Side-chain replacements in a minibinder against an EF-hand protein

The target was an EF-hand domain-containing protein from Ruegeria arenilitoris.

Target sequence: MAFGKDGPLIKRSIKELLEKAGLEDDGLLDESEFIKILMHASAQRFGMAIELFFGATGIAKKYESQRLSIEHFAEGYYERMNCDDALNPFLSHDWRSIDTTIAMDRHIKESRQIRRRPRQS

Starting binder sequence: SAPREAVRLLASPMGLSPADIERAIDDLARGGPDFDPRRAAPRFPVSEDVREPNPDVHRTVRRAYLFFAAQ

The predicted pose of the binder on its target:
Amino acid sequence: MAFGKDGPLIKRSIKELLEKAGLEDDGLLDESEFIKILMHASAQRFGMAIELFFGATGIAKKYESQRLSIEHFAEGYYERMNCDDALNPFLSHDWRSIDTTIAMDRHIKESRQIRRRPRQS
Amino acid sequence: SAPREAVRLLASPMGLSPADIERAIDDLARGGPDFDPRRAAPRFPVSEDVREPNPDVHRTVRRAYLFFAAQ
Repeated sequence: MAFGKDGPLIKRSIKELLEKAGLEDDGLLDESEFIKILMHASAQRFGMAIELFFGATGIAKKYESQRLSIEHFAEGYYERMNCDDALNPFLSHDWRSIDTTIAMDRHIKESRQIRRRPRQS
Repeated sequence: SAPREAVRLLASPMGLSPADIERAIDDLARGGPDFDPRRAAPRFPVSEDVREPNPDVHRTVRRAYLFFAAQ
């Protein structure tokens, strides 16, 4: 299945990037539940999972942390998606019920609108 | 270097050929850390055919390069 294939790939890719960034994860990436949350938050887009990772590393650096935590992912997701806490998959115990495709589609549409001129006339 | 290694790490899972990876790296390296992204049309060979089904690939590769270049 594509989901099962993408999980191990995301895990391997992020572990390599984490090492290159000089950060530790305290076992976070070895938790299959976390990888599932990350895939769900990215709406199953590999590139978006990587971008959420870079967002989380930026939060970790803001707090001068050498350890990447799920809270860093939560804050990075909020900054990117501008969502309520209840709709943040990194904060909710019921993250599976959150429809992250809505926030993702809005984010992509807004990114394209920023590259195009605002409404004129 | 870490920027080049990061791009190579990510490009293969995202379906880029080795030639496309090296072209992307060379293009990004010419832009440098002070590169103004507002003038950037994608410099990758962008195809709307089946060889590039995910348009976000180029954005992700660029972000990875710039992240490590800024370190």

All structures and outcomes described here were computed predictions, not measurements.

The first step combined E5D, R38E and P53S in the binder. E5, in helix 1, had formed a salt bridge with target K20, while R38 (helix 3) and P53 (helix 4) had no stable partner. The binder was predicted to bind far better, and all three replacements were kept. Its pose shifted, D5 only grazed target K20, and binder E52, S53 and N54 made hydrogen bonds with target R45 or G47. Serine has the backbone NH that proline lacks, which may have allowed its backbone bond to target G47, though no replacement was tested alone.

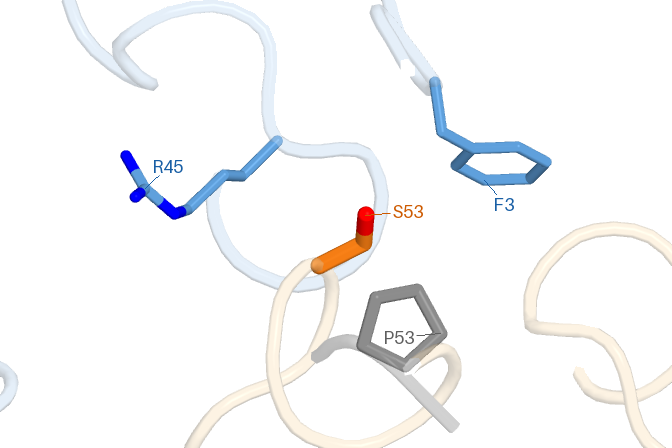
P53S near target F3 and R45, with the old binder laid onto the new pose, the old side chain gray, the new orange and target residues blue. Here and below, any dashes link polar atoms that lie close in one sampled model; the text counts only contacts that most of the models share.

Next came L10V, S53N and D56S. Binder L10, in helix 1, had nestled among target L17, F46, I50 and F54; S53 had bonded to target G47, and loop residue D56 had made only faint contacts. The target was expected to be held far more weakly. V10 retained only target I50 and N53 lost the backbone bond, so either loss could have been responsible.

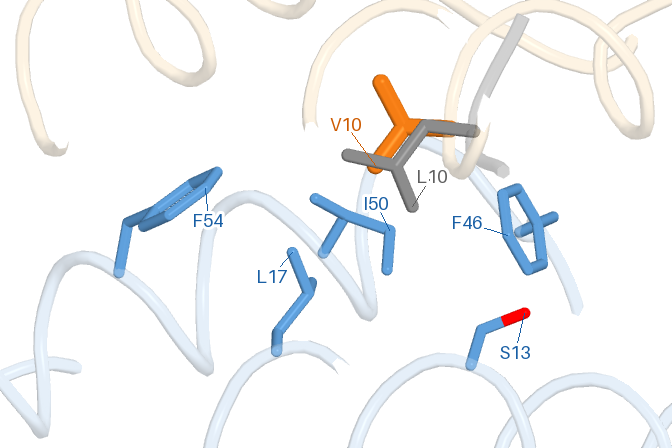
L10V with target S13, L17, F46, I50 and F54.

The third step made R51K, R59I and F68Y. Binder R51 (helix 4) had lain near target R112; in helix 5, R59 had paired with target E51 and F68 had rested on target L17, K20 and A21. In the model, this binder fell far short of the best design so far. Y68 kept its contacts and added a hydrogen bond to the backbone of target L17, but I59 could form no salt bridge, one plausible cost.

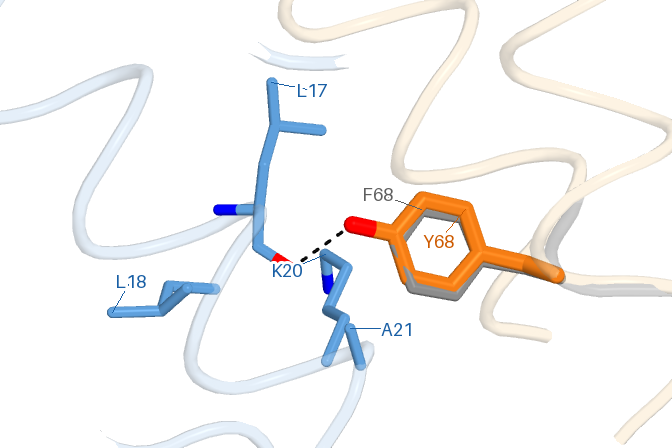
F68Y with target L17, L18, K20 and A21.

M14V, N54Y and R63Q followed. Binder M14 (helix 1) had touched target F46, loop residue N54 had bonded to target G47, and R63 (helix 5) had paired with target E51 while leaning on target F54. The model suggested that these replacements hindered recognition. In a shifted pose, Y54 lay against target F3, F46 and G47, V14 lost contact, and Q63 met target E51 without a salt bridge. The added aromatic surface apparently could not repay those losses.

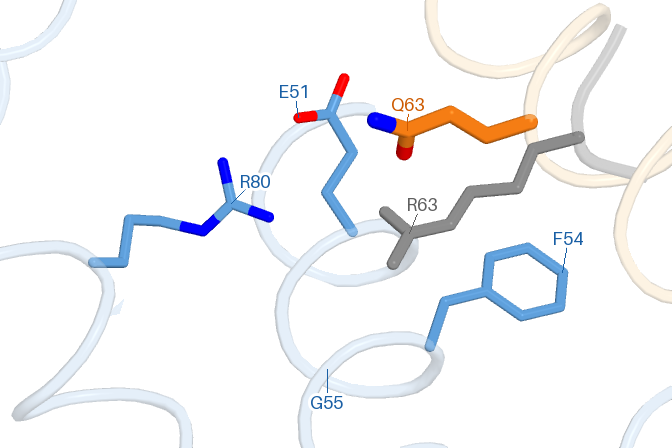
R63Q with target E51, F54, G55 and R80.

The fifth step joined L9N, R51E and Q71W. Binder L9 (helix 1) had covered target E16 and L17, R51 had neighbored target R112, and terminal Q71 had brushed target K20. Predicted binding was far lower. The binder could not be placed reliably, so no contacts explained the result, although a polar asparagine seemed ill suited to target L17.

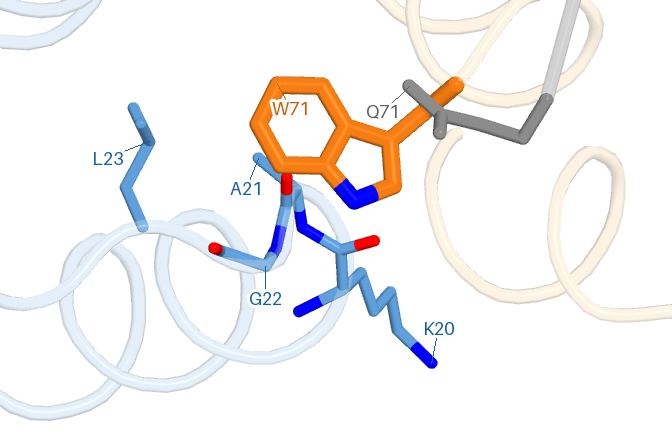
Q71W near target K20, A21, G22 and L23, with the variant laid onto the earlier pose.

S1D, A29R and R51G altered the binder's N-terminus and helix 2, at positions without lasting contacts, and the arginine near target R112. Given these replacements, the binder was predicted to bind worse. G51 had no partner, binder D5 gained a salt bridge to target K20, and binder R59 approached the like-charged target R115. Glycine may have loosened helix 4, but its effect was not isolated.

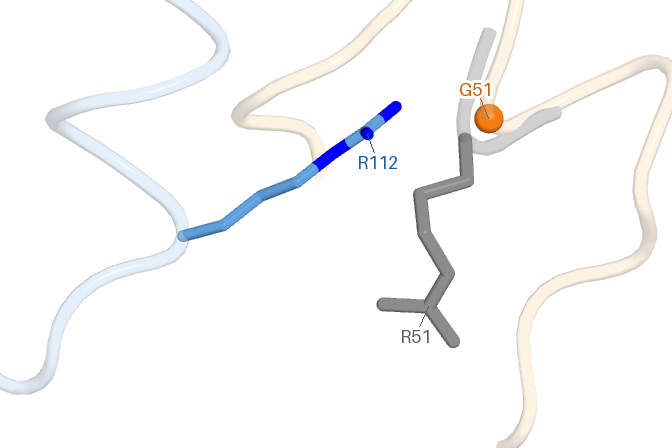
R51G with target R112.

The seventh step introduced L10H, P13I and R59Q. Binder L10 had occupied the hydrophobic patch, P13 (helix 1) had met target L9 and F46, and R59 had paired with target E51. The computed hold on the target was far weaker. No dependable arrangement emerged, so the costs of burying a polar histidine or losing the arginine's charge remained conjecture.

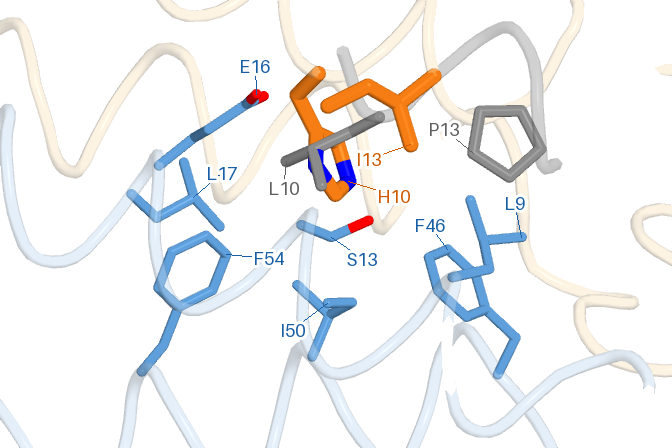
L10H and P13I with target L9, S13, E16, L17, F46, I50 and F54.

R63N alone replaced the binder arginine that had paired with target E51 and lain against target F54, near target R80. The modelled binder greatly underperformed the best design so far. N63 hydrogen-bonded to target E51 but no longer reached target F54. As with glutamine earlier, arginine's charge and length seemed worth more than relief from the nearby positive charge.

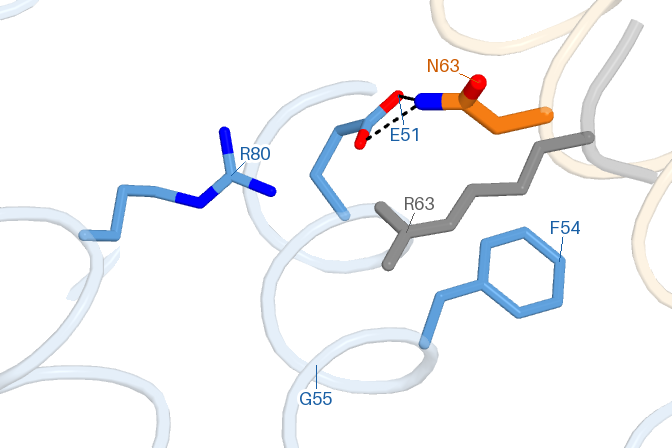
R63N with target E51, F54, G55 and R80.

P55A changed a binder loop proline that had sat against target M48 and I108. The model indicated poorer recognition. A55 only skimmed target R112, the pose moved, and binder E52 and N54 lost their hydrogen bonds, although binder D56 gained a salt bridge to target R45. The rigid ring probably both supplied hydrophobic contact and held its neighbors in position.

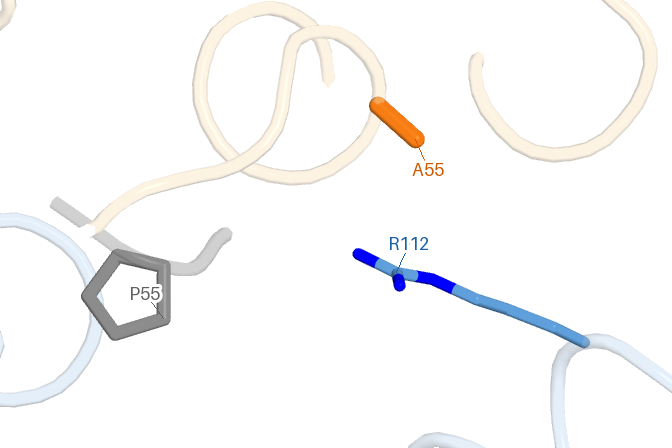
P55A near target R112, with the old binder laid onto the new pose.

The tenth step, R51A, removed the binder's positive charge beside target R112. Computed binding was lower. A51 had no partner, binder N54 lost its hydrogen bond to target G47, and binder P55 left target M48. Since helix-friendly alanine also fared badly, arginine may have supported this segment indirectly, in a way its own contacts did not reveal.

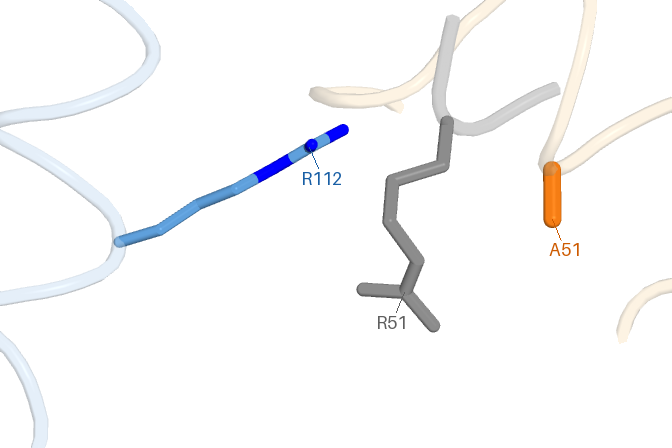
R51A with target R112.

A24L enlarged a residue in binder helix 2 that had no lasting contact with the target. The binder was predicted to bind far better, and A24L was carried forward. L24 also stayed off the interface, so no direct contact explained the gain. Elsewhere, binder P55 gained a backbone hydrogen bond to target R112 and binder D56 a salt bridge to target R115, while binder P13 left target L9. Leucine may have adjusted the binder's internal packing and thus the presentation of its loop.

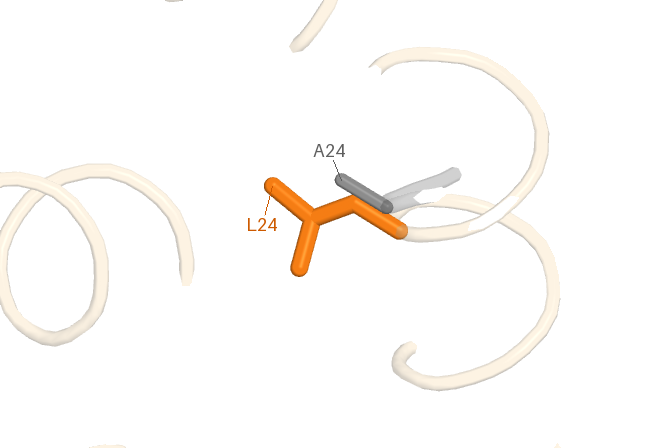
A24L, with no target residue near enough to draw.

The twelfth step made A6I, L9M and Q71H. In binder helix 1, A6 had grazed target L17 and K20, and L9 had covered target S13, E16 and L17; Q71 had brushed target A21. The target was expected to be held far more weakly. M9 kept the same partners, I6 settled against target L17, and H71 lost contact. However, binder S53 and P55 lost their backbone bonds, perhaps because a bulkier helix 1 disturbed the fit.

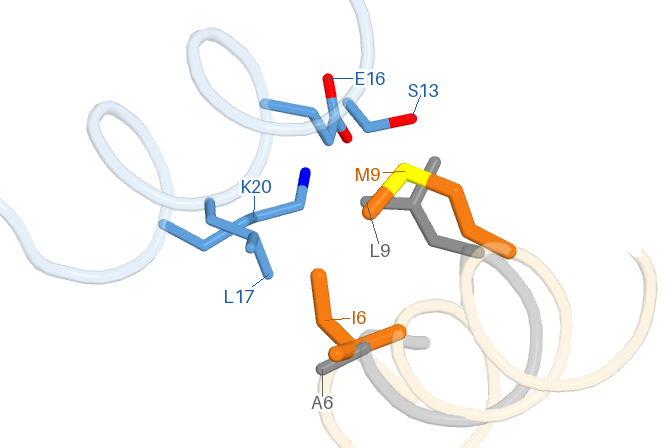
L9M and A6I with target S13, E16, L17 and K20.

A2E, M14F and F67L came next. Binder A2 (helix 1) had skimmed target K20, M14 had touched target F46, and F67 (helix 5) had spanned target A21, F54 and T57. In the prediction, the variant trailed the best design so far by a wide margin. E2 pressed on target K20 and F14 added target G47, but L67 retained only target F54. Reduced coverage and the lost backbone bonds of binder E52 and S53 were both plausible causes.

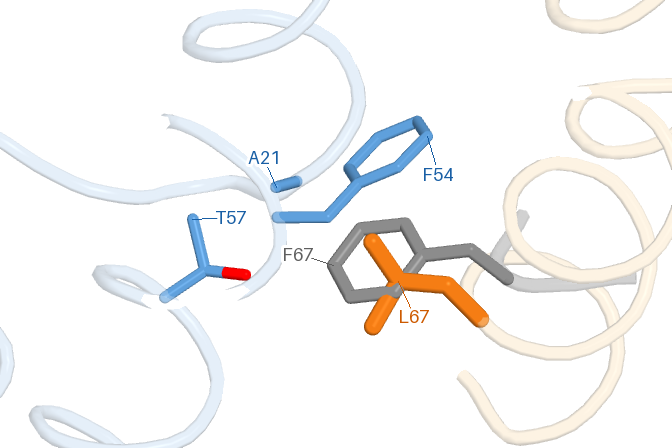
F67L with target A21, F54 and T57.

M14I alone replaced the binder methionine resting on target F46. The model suggested greatly impaired recognition. I14 merely grazed target F3, and binder S53 lost its backbone bonds. Like valine, isoleucine branches close to the backbone and probably lacked the reach needed here.

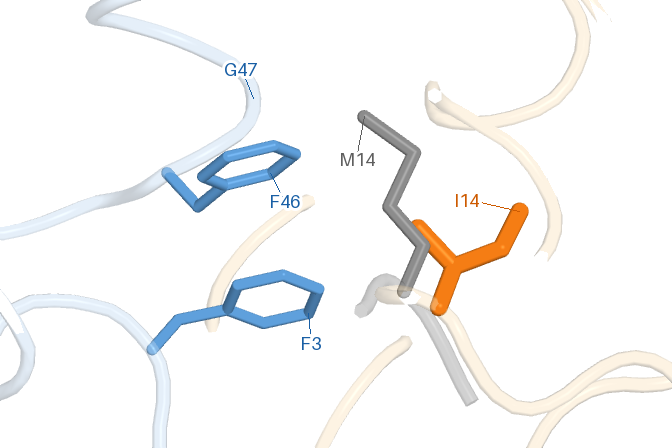
M14I with target F3, F46 and G47.

The fifteenth step combined E38D, R51G and E52Y. Binder E38 had by now formed a salt bridge with target R115, R51 had brushed target R112, and E52 (helix 4) had made a backbone hydrogen bond to target R45. Predicted binding was far lower. The shorter D38 hardly reached target R115, G51 skimmed target R45, and Y52 lay on target F46 and G47. Hydrogen bonds were lost along binder residues 52 to 55, suggesting a disturbed segment as well as a broken charge pair.

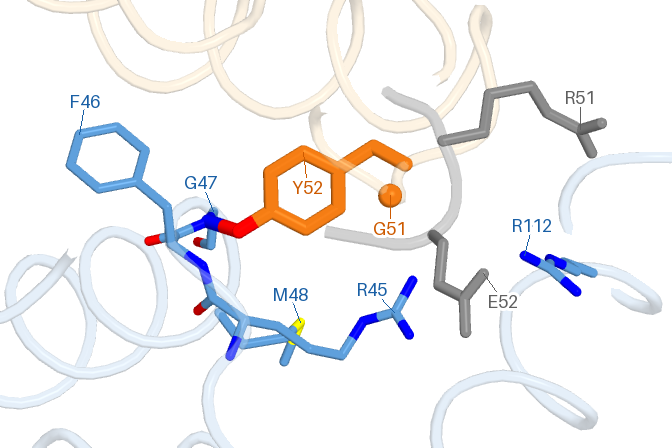
E52Y and R51G with target R45, F46, G47, M48 and R112.

L10F put an aromatic ring where the binder's leucine had met target L17, F46, I50 and F54. The binder was predicted to bind far worse. F10 lost target F54, binder S53 lost its bond to target G47, and binder P55 left target M48. Together with the valine and histidine variants, this implied that the patch favored leucine's shape over hydrophobicity alone.

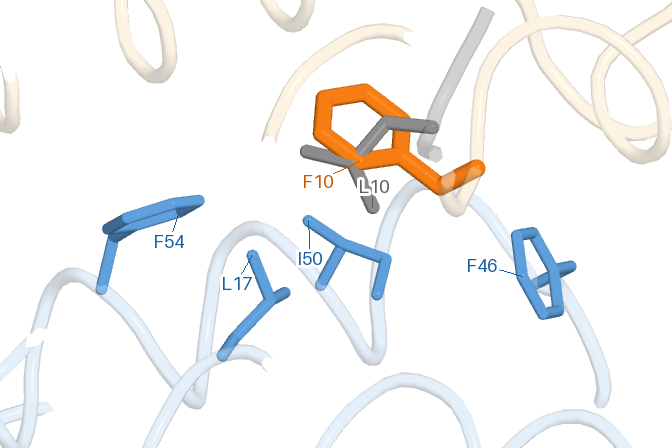
L10F with target L17, F46, I50 and F54.

P45S replaced a binder loop proline that had no stable partner on the target. The modelled hold was far weaker. S45 also lacked a partner, yet binder S53 lost its backbone bonds and binder P55 left target M48. The proline may have stiffened the loop leading into that segment.

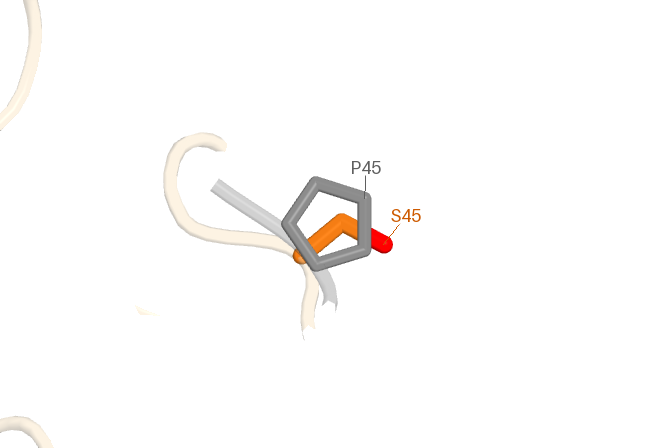
P45S, with no target residue near enough to draw.

The best design overall carried E5D, A24L, R38E and P53S. It was predicted to bind far better than the starting design, with a confidently modelled interface.

Final binder sequence: SAPRDAVRLLASPMGLSPADIERLIDDLARGGPDFDPERAAPRFPVSEDVRESNPDVHRTVRRAYLFFAAQ

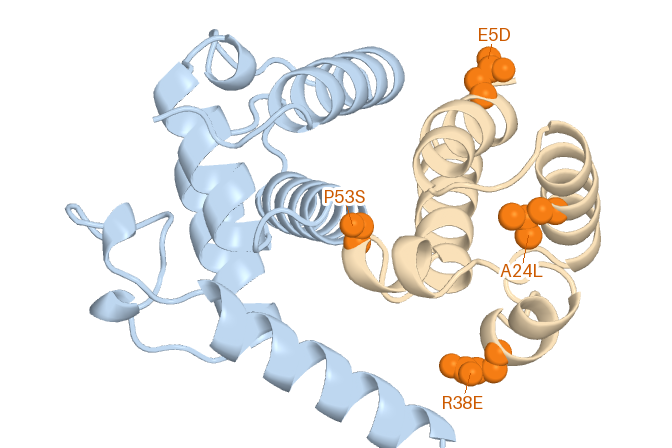
The final complex, with the target pale blue, the binder pale orange and side chains differing from the start as orange spheres.

The predictions favored a binder that covered target L17, A21, F46, I50 and F54 with closely fitted hydrophobic side chains: leucines at 9 and 10, proline at 13, a long methionine at 14, and phenylalanines at 67 and 68. Around them, they favored complementary charges, with binder R63 paired to target E51 and binder E38 and D56 to target R115. They also favored hydrogen bonds from binder residues 52 to 55 to target R45, F46, G47 and R112, with serine at 53 and proline at 55, and apparently indirect support from binder L24, P45 and R51. They disfavored reshaping binder L10, placing a β-branched residue at 14, shortening and neutralizing R63, and removing the loop prolines at 45 and 55. Variants that gained side-chain contacts while losing those hydrogen bonds were consistently predicted to bind worse.